Scientist: The target is an MbtH family protein from Alphaproteobacteria, and the site mixes aromatic and aliphatic side chains with charged ones. How does a nanobody cover the greasy parts while accommodating the charges?

The target sequence is MDEAQADWQDETVTVVVNHEGRYALWPAHRPPPAGWREVGRSGPKDACLAYVAEVWPDPTAPARDG

The starting nanobody is QVQLVESGGGLVQAGDSLRLSCAASGRTSSIQTMAWFRQAPGKEREFVAAISRSGRTTYYADSVRGRFTISKDNAKNTVNLRMNSLKSEDTAIYYCAASFAIILSPRDLEEFIDYWGQGTQVTVSS

Modelled complex:
Amino acid sequence: MDEAQADWQDETVTVVVNHEGRYALWPAHRPPPAGWREVGRSGPKDACLAYVAEVWPDPTAPARDG
Amino acid sequence: QVQLVESGGGLVQAGDSLRLSCAASGRTSSIQTMAWFRQAPGKEREFVAAISRSGRTTYYADSVRGRFTISKDNAKNTVNLRMNSLKSEDTAIYYCAASFAIILSPRDLEEFIDYWGQGTQVTVSS
Repeated sequence: MDEAQADWQDETVTVVVNHEGRYALWPAHRPPPAGWREVGRSGPKDACLAYVAEVWPDPTAPARDG
Repeated sequence: QVQLVESGGGLVQAGDSLRLSCAASGRTSSIQTMAWFRQAPGKEREFVAAISRSGRTTYYADSVRGRFTISKDNAKNTVNLRMNSLKSEDTAIYYCAASFAIILSPRDLEEFIDYWGQGTQVTVSS
């Protein structure tokens, strides 16, 4: 099995956010942990990272009031 | 489906160095983050360090920055924690942890942990 190529292409992730406005990527098809919700953006890891970079460009900024 | 086994703990003197290792086995291909946490007696478990699947992104707790180094062996599913300049405050059970999440802030990592190891004791005497 070609593990390296299959691994990066097999992974569909979804963007999740908590009430403090912090983001993470989570496996698609699995409910996120309590306190986190899906924002509605899913797909390949690099696409989801690009989305988060656009909406959360300065992760050192304090989380916004929810 | 994933087992994490820590090794390398022990009794050392303040100022010494120690290297912990964590071997992951089973269905490891989807793990995106590996980390170390620790728990001292009577305290809550706390984040120590984390490393991304590629090894290019690392995070450290402020209390260990500059003293501890997390790394991966790219040929193995093994994550190491080199601990330099150990202090008595570093005494704890050290747990390896793995997550399917790609975290962007270590503050949230514990909420995403899918697998924990059983822990290895590190004791630093003065």

Colleague: It begins mostly with its CDR3 loop, where I102 makes a backbone hydrogen bond to target L25, and L104 and F112 rest on hydrophobic patches. All structures and binding outcomes here are computed, not measured. Numbering runs sequentially along each chain, without an antibody scheme.

Scientist: How would you categorise R56G+D114Q: affinity-enhancing, reducing or neutral?

Colleague: Enhancing, by prediction, so it becomes the current lead. Binder position 114 trades a salt bridge with target R30 for packing against W26. Position 56, in CDR2, has no steady contact either way, but neither substitution is tested alone.

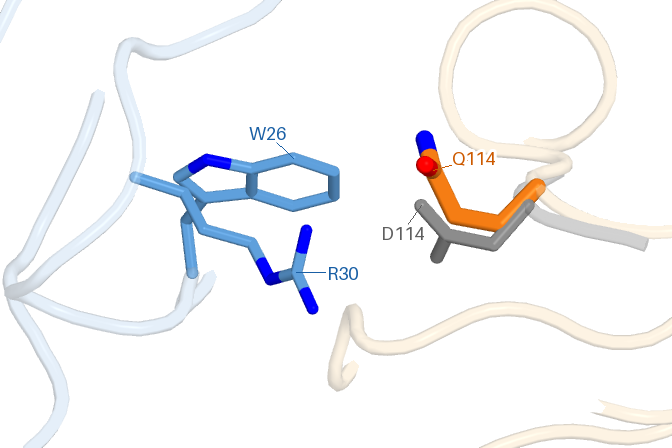
D114Q beside target W26 and R30, with the old side chain gray, the new one orange and target residues blue. These views use one predicted model apiece and draw its polar contacts as dashes; some don't hold up in repeat predictions, and the text doesn't count them.

Scientist: Does I102Y+F112N leave binding intact?

Colleague: No, predicted binding is severely impaired, and the variant cannot be placed reliably. In the lead, I102 lies against target L25 and K45, while F112 covers target V16, A24, W26, P33 and W36. A small, polar asparagine plausibly cannot replace that ring, and tyrosine may fit poorly too.

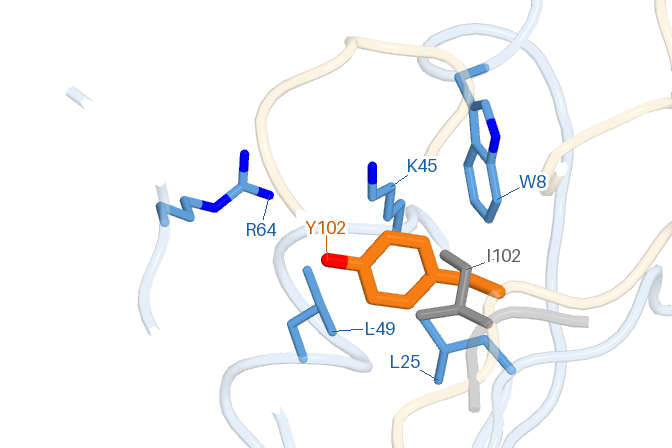
I102Y near target L25, K45 and L49.

Scientist: Would F100D+R107E bind less well than the current lead?

Colleague: No, it is predicted to bind better, and both substitutions carry forward. Binder D100 gives up packing on target W26, keeps P27 and forms a salt bridge with R30. At 107, an arginine beside target R22 becomes a glutamate that pairs with it, though near target E20. Complementing the target's arginines probably explains the gain.

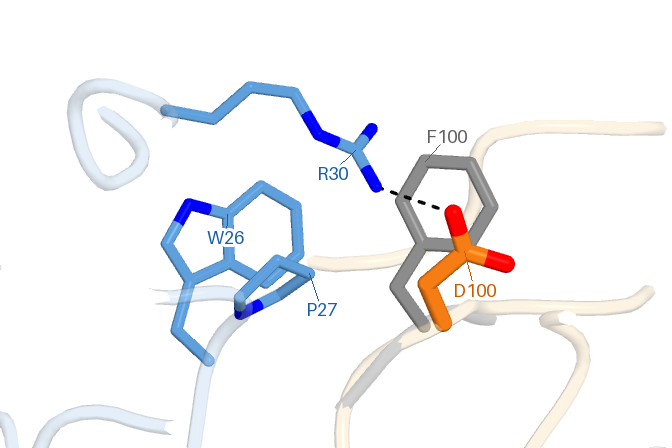
F100D with target W26, P27 and R30.

Scientist: Is S105D+D108E a weaker or stronger partner?

Colleague: Weaker, the prediction suggests. Binder D105 gains a salt bridge to target R22, but position 108 loses its own, along with a hydrogen bond to target N18. Binder E107 also stops packing against R22. Where the acids sit seems to matter more than adding another.

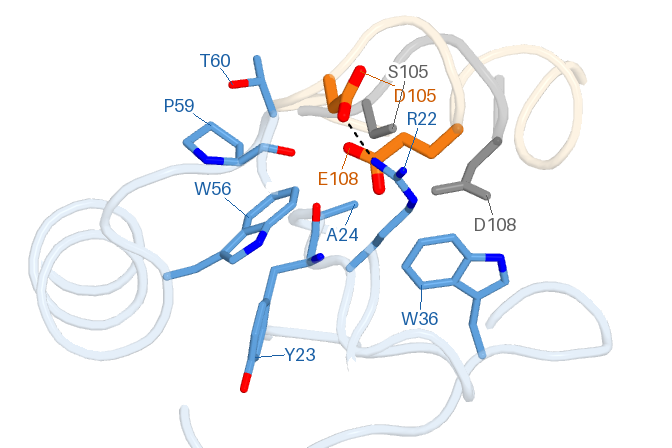
D108E and S105D around target R22 and W36.

Scientist: Is Q32S+I102W+L104V expected to enhance or reduce affinity?

Colleague: It is expected to reduce it sharply, with no dependable complex. Binder Q32, in CDR1, only grazes target K45, so the CDR3 substitutions are likelier causes. Tryptophan may crowd target L25, and valine may fall short of Y23, V52 and W56, which leucine reaches.

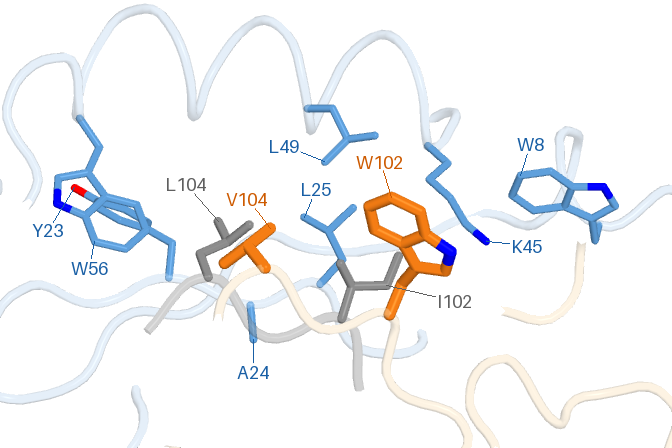
I102W and L104V among target Y23, L25, K45 and W56.

Scientist: What's the likely effect of Q32E+L104F+E111D?

Colleague: A predicted gain in binding, making this the current lead. Binder E32 forms a salt bridge with target K45, although binder R53 now sits near that lysine too. F104 keeps leucine's contacts and adds target A24, L25 and L49, while D111 preserves the hydrogen bond to target W36. Both charge pairing and fuller packing could contribute.

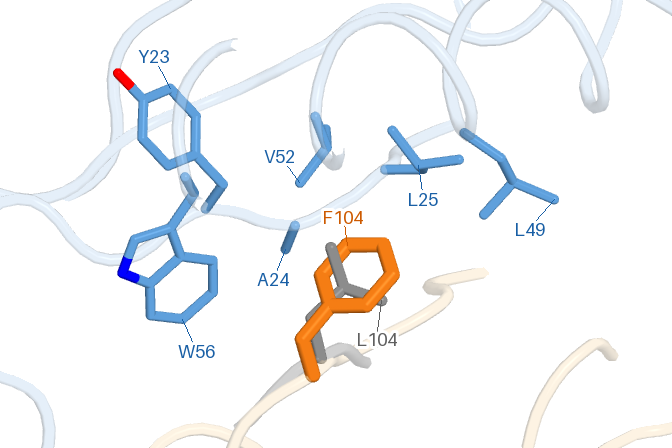
L104F among target Y23, A24, L25, L49, V52 and W56.

Scientist: Where does M34S+F104L+S105H fall: enhancing, reducing or neutral?

Colleague: It is computed to reduce affinity. Back as leucine, binder 104 packs only against target Y23, which supports the ring's value. H105 gains packing on target R22, and position 34, in CDR1, has no steady contact either way, though both could still matter.

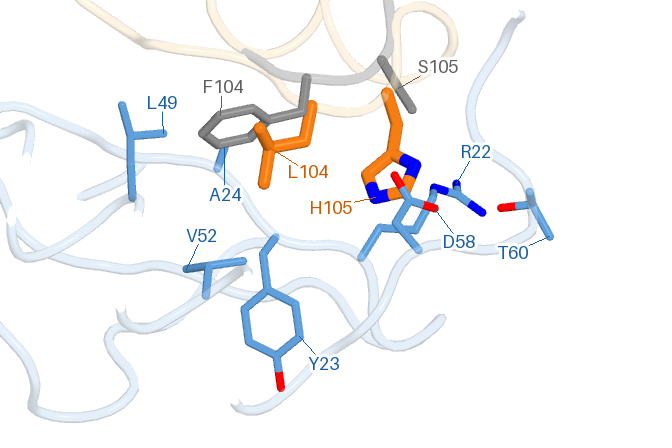
F104L and S105H near target R22, Y23, L49 and V52.

Scientist: Does binding hold up with S105V+F112V?

Colleague: No, modelled binding is impaired. Binder V112 keeps target P33 and W36 but misses V16, A24 and W26, while 105 remains peripheral. The binder also loses E107's salt bridge and D111's hydrogen bond, so the larger phenylalanine may help seat the surrounding loop.

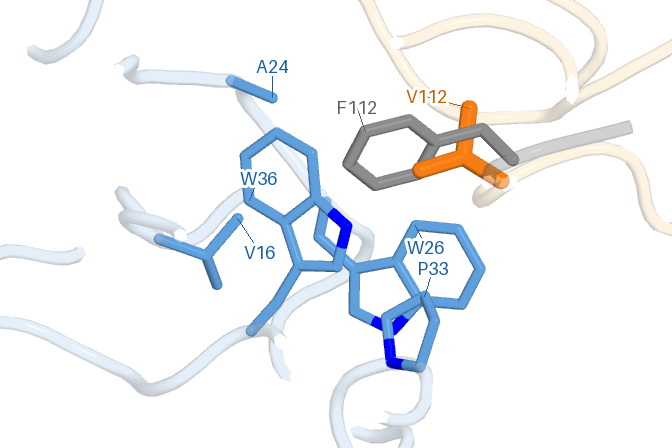
F112V with target V16, A24, W26, P33 and W36.

Scientist: Would A101Y+F104M bind less well than the current lead?

Colleague: Yes, far less well by prediction, and no trustworthy pose emerges. Binder A101 sits against target W26, where tyrosine may not fit. Flexible methionine may also fill the patch around target Y23 less well than a flat ring.

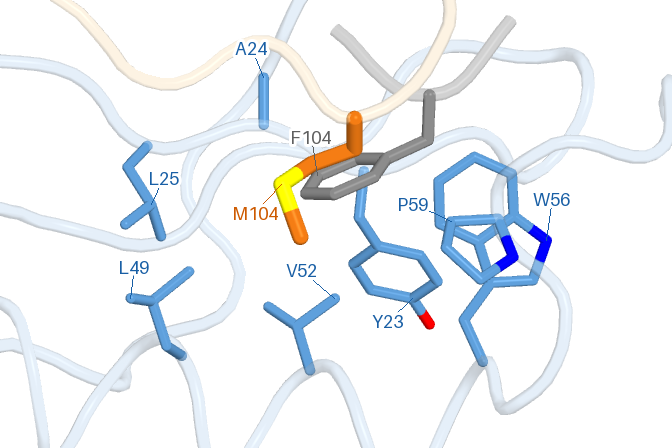
F104M among target Y23, L49, V52 and W56.

Scientist: Does I103L+D111S make a weaker or stronger partner?

Colleague: Weaker, as modelled. Binder 103 only brushes target A24 with either side chain. S111 loses the hydrogen bond to target W36 and merely skims P33, which seems the likelier cost, since a carboxylate is a good acceptor for tryptophan's ring NH.

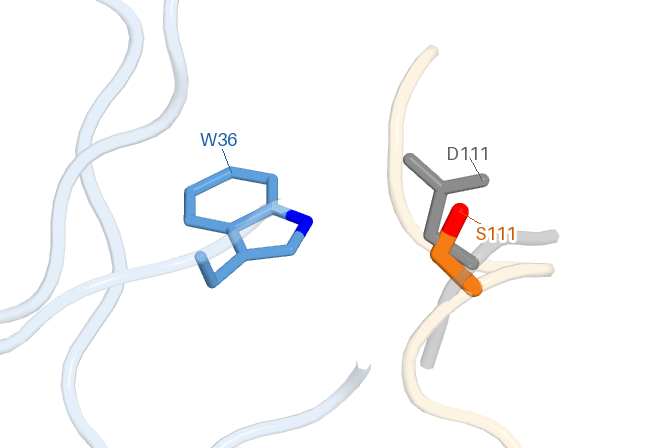
D111S beside target W36.

Scientist: Should we expect D100M+A101F to raise or lower affinity?

Colleague: It is expected to lower it greatly, and the binding arrangement becomes uncertain. Methionine cannot keep the salt bridge to target R30, and phenylalanine adds bulk where alanine meets target W26. Either could be responsible.

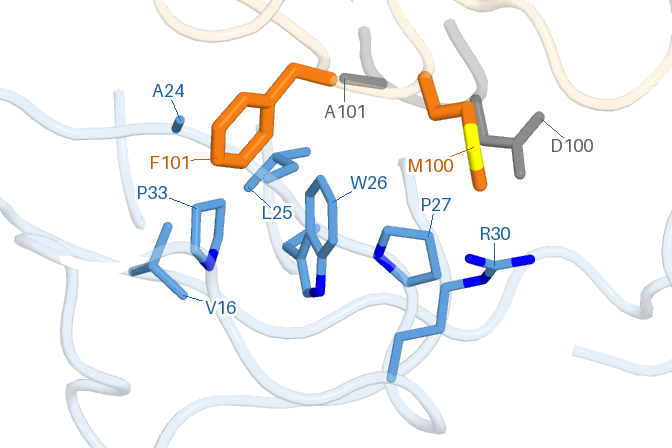
A101F and D100M near target W26, P27 and R30.

Scientist: What is A101V+I102R likely to do?

Colleague: A large loss is predicted, with no reliable pose to inspect. Valine adds branching beside target W26, and arginine brings positive charge toward target K45. Both might disturb the backbone hydrogen bond between binder 102 and target L25.

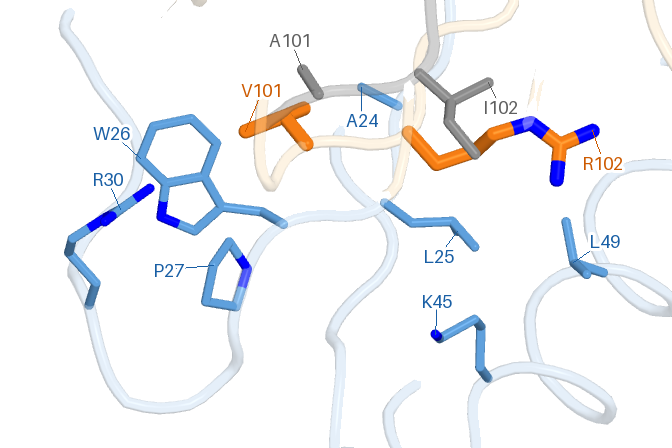
I102R and A101V beside target L25, W26 and K45.

Scientist: How would you classify D100N+A101G?

Colleague: Affinity-reducing, in the prediction. Binder N100 still rests on target P27 but loses the salt bridge to R30, while G101 hardly touches target L25 and W26. The charge, the alanine methyl or both appear useful.

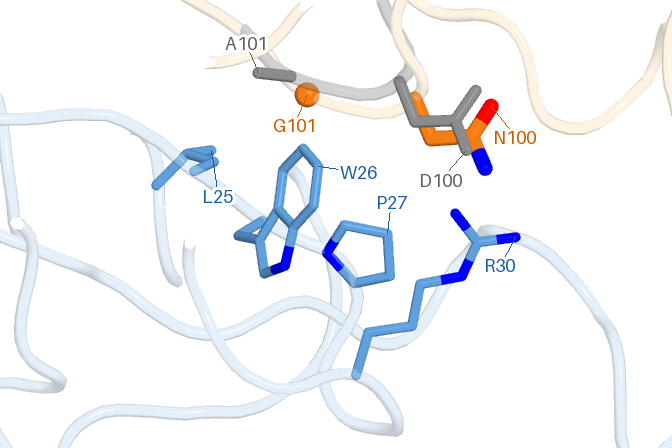
D100N and A101G with target L25, W26, P27 and R30.

Scientist: Does D100E+I103G preserve binding?

Colleague: No, predicted binding falls. Binder E100 retains aspartate's contacts, and 103 still touches the target only lightly, yet neighbouring F104 loses its packing on target Y23, A24 and L25. Glycine may loosen the loop that positions the ring.

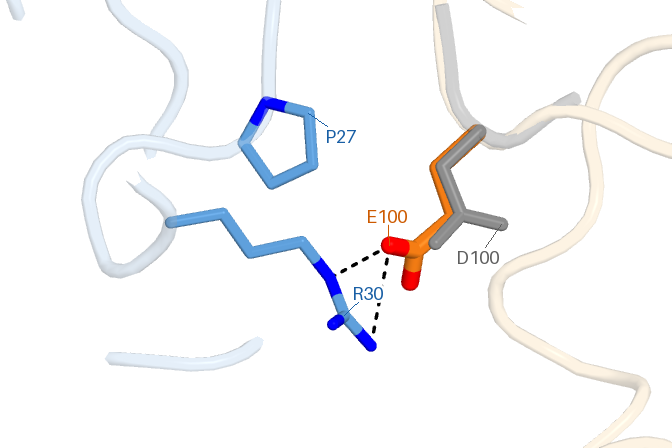
D100E beside target P27 and R30.

Scientist: Would S99G+A101L+D108N bind less well than the current lead?

Colleague: Yes, it is computed to bind much less well, without a credible pose. Binder S99 only skims target W26, but leucine at 101 could crowd that tryptophan, and N108 lacks the charge that pairs with target R22. Their effects cannot be separated.

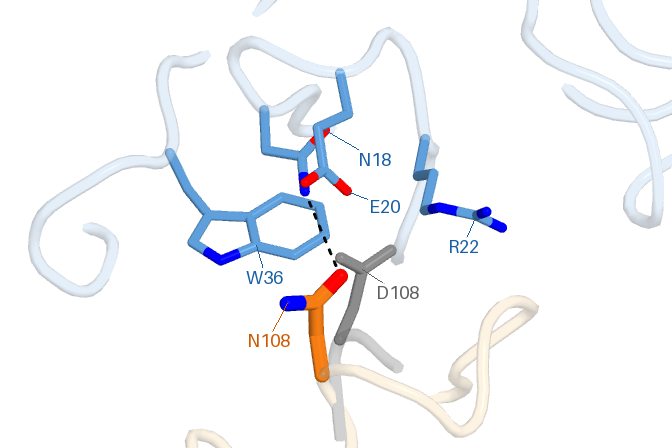
D108N among target N18, E20, R22 and W36.

Scientist: Is S29F+E107L+Q114L a weaker or stronger partner?

Colleague: Apparently neither, by prediction, so the current lead stays. Binder L107 loses the salt bridge to target R22 but also escapes the like charge of E20. L114 keeps target W26 and adds packing on R30, while 29, in CDR1, has no steady contact. Gains and losses may cancel.

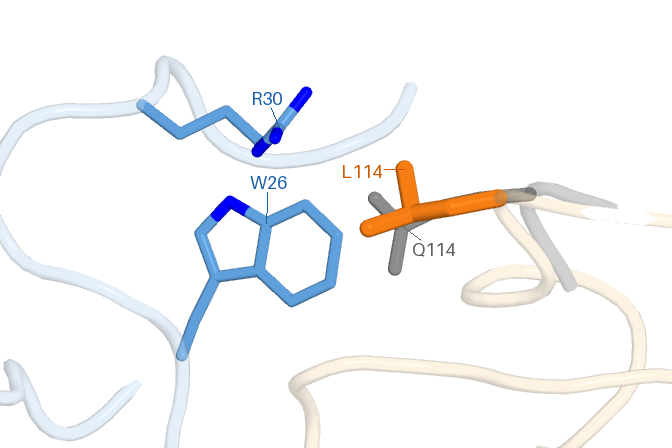
Q114L beside target W26 and R30.

Scientist: Is D100N+F112R expected to be enhancing or reducing?

Colleague: Expected to be strongly reducing, with no well-defined complex. Arginine puts a charge where phenylalanine covers the target's hydrophobic patch around V16 and W26, which is probably costly. Asparagine also forfeits the pairing with target R30.

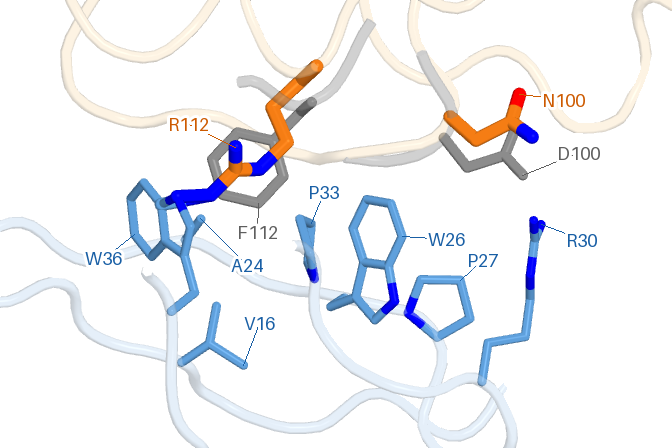
F112R and D100N near target V16, W26, R30 and W36.

Scientist: What's the likely result of D108H+F112W?

Colleague: A large drop in predicted binding. Binder H108 hydrogen-bonds to target E20 but loses the R22 salt bridge and packing on R22 and W36. A new hydrogen bond from binder S105 to R22 does not compensate. W112 contacts the same residues as phenylalanine, which points toward 108, although the larger ring might be strained.

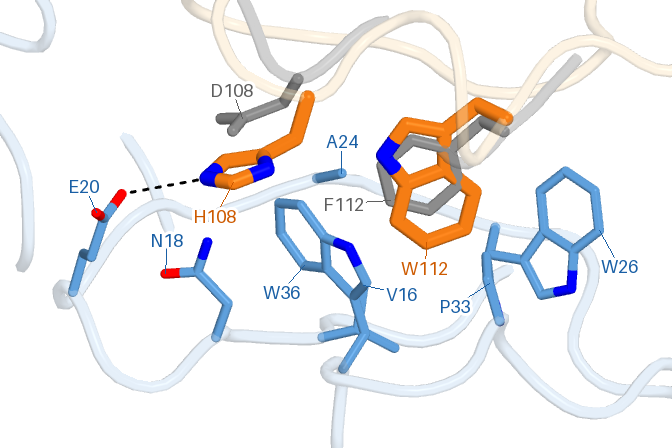
F112W and D108H among target E20, W26, P33 and W36.

Scientist: Which category fits F104Y+F112Y?

Colleague: Strongly affinity-reducing, as computed, and the binder finds no convincing placement. Both phenylalanines occupy hydrophobic patches, where an added hydroxyl could be crowded or buried without a partner. Whether either position alone tolerates tyrosine is unknown.

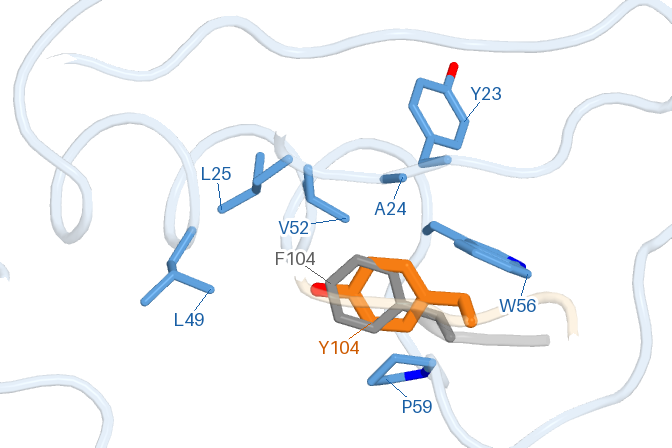
F104Y among target Y23, L25, L49, V52 and W56.

Scientist: Which design comes out best overall?

Colleague: The one carrying Q32E+R56G+F100D+L104F+R107E+E111D+D114Q. It is predicted to bind far better than the start, with a confidently modelled interface.

Its sequence is QVQLVESGGGLVQAGDSLRLSCAASGRTSSIETMAWFRQAPGKEREFVAAISRSGGTTYYADSVRGRFTISKDNAKNTVNLRMNSLKSEDTAIYYCAASDAIIFSPEDLEDFIQYWGQGTQVTVSS

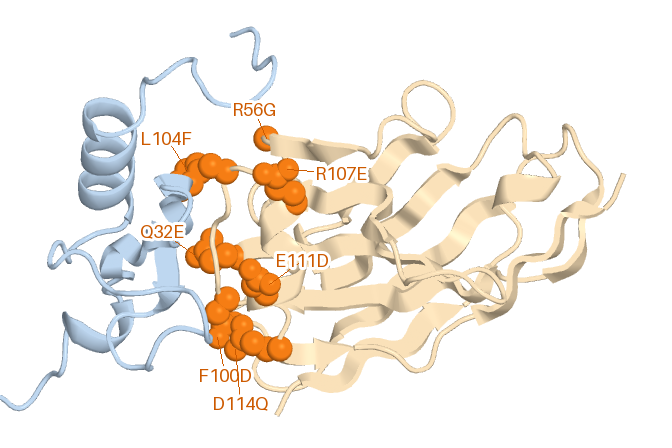
The whole final complex, with the target pale blue, the binder pale orange and side chains that differ from the start as orange spheres.

Scientist: So what does this target want from a binder?

Colleague: The predictions favor a CDR3 with phenylalanine at 104, against target Y23, L49, V52 and W56, and at 112, against target V16, W26, P33 and W36. They also favor alanine at binder 101, isoleucine at 102 with its backbone bond to target L25, and isoleucine at 103, perhaps as loop support.

Around that core they favor well-placed acids: binder D100 for target R30, D108 for target R22, E32 for target K45 and D111 for target W36. Binder 107 and 114 look more permissive. Most of these preferences are inferred from combined substitutions, but the predictions argue against bulk at 101, aromatics or arginine at 102, smaller or more polar replacements for either phenylalanine, and neutralising or lengthening the aspartate at 108.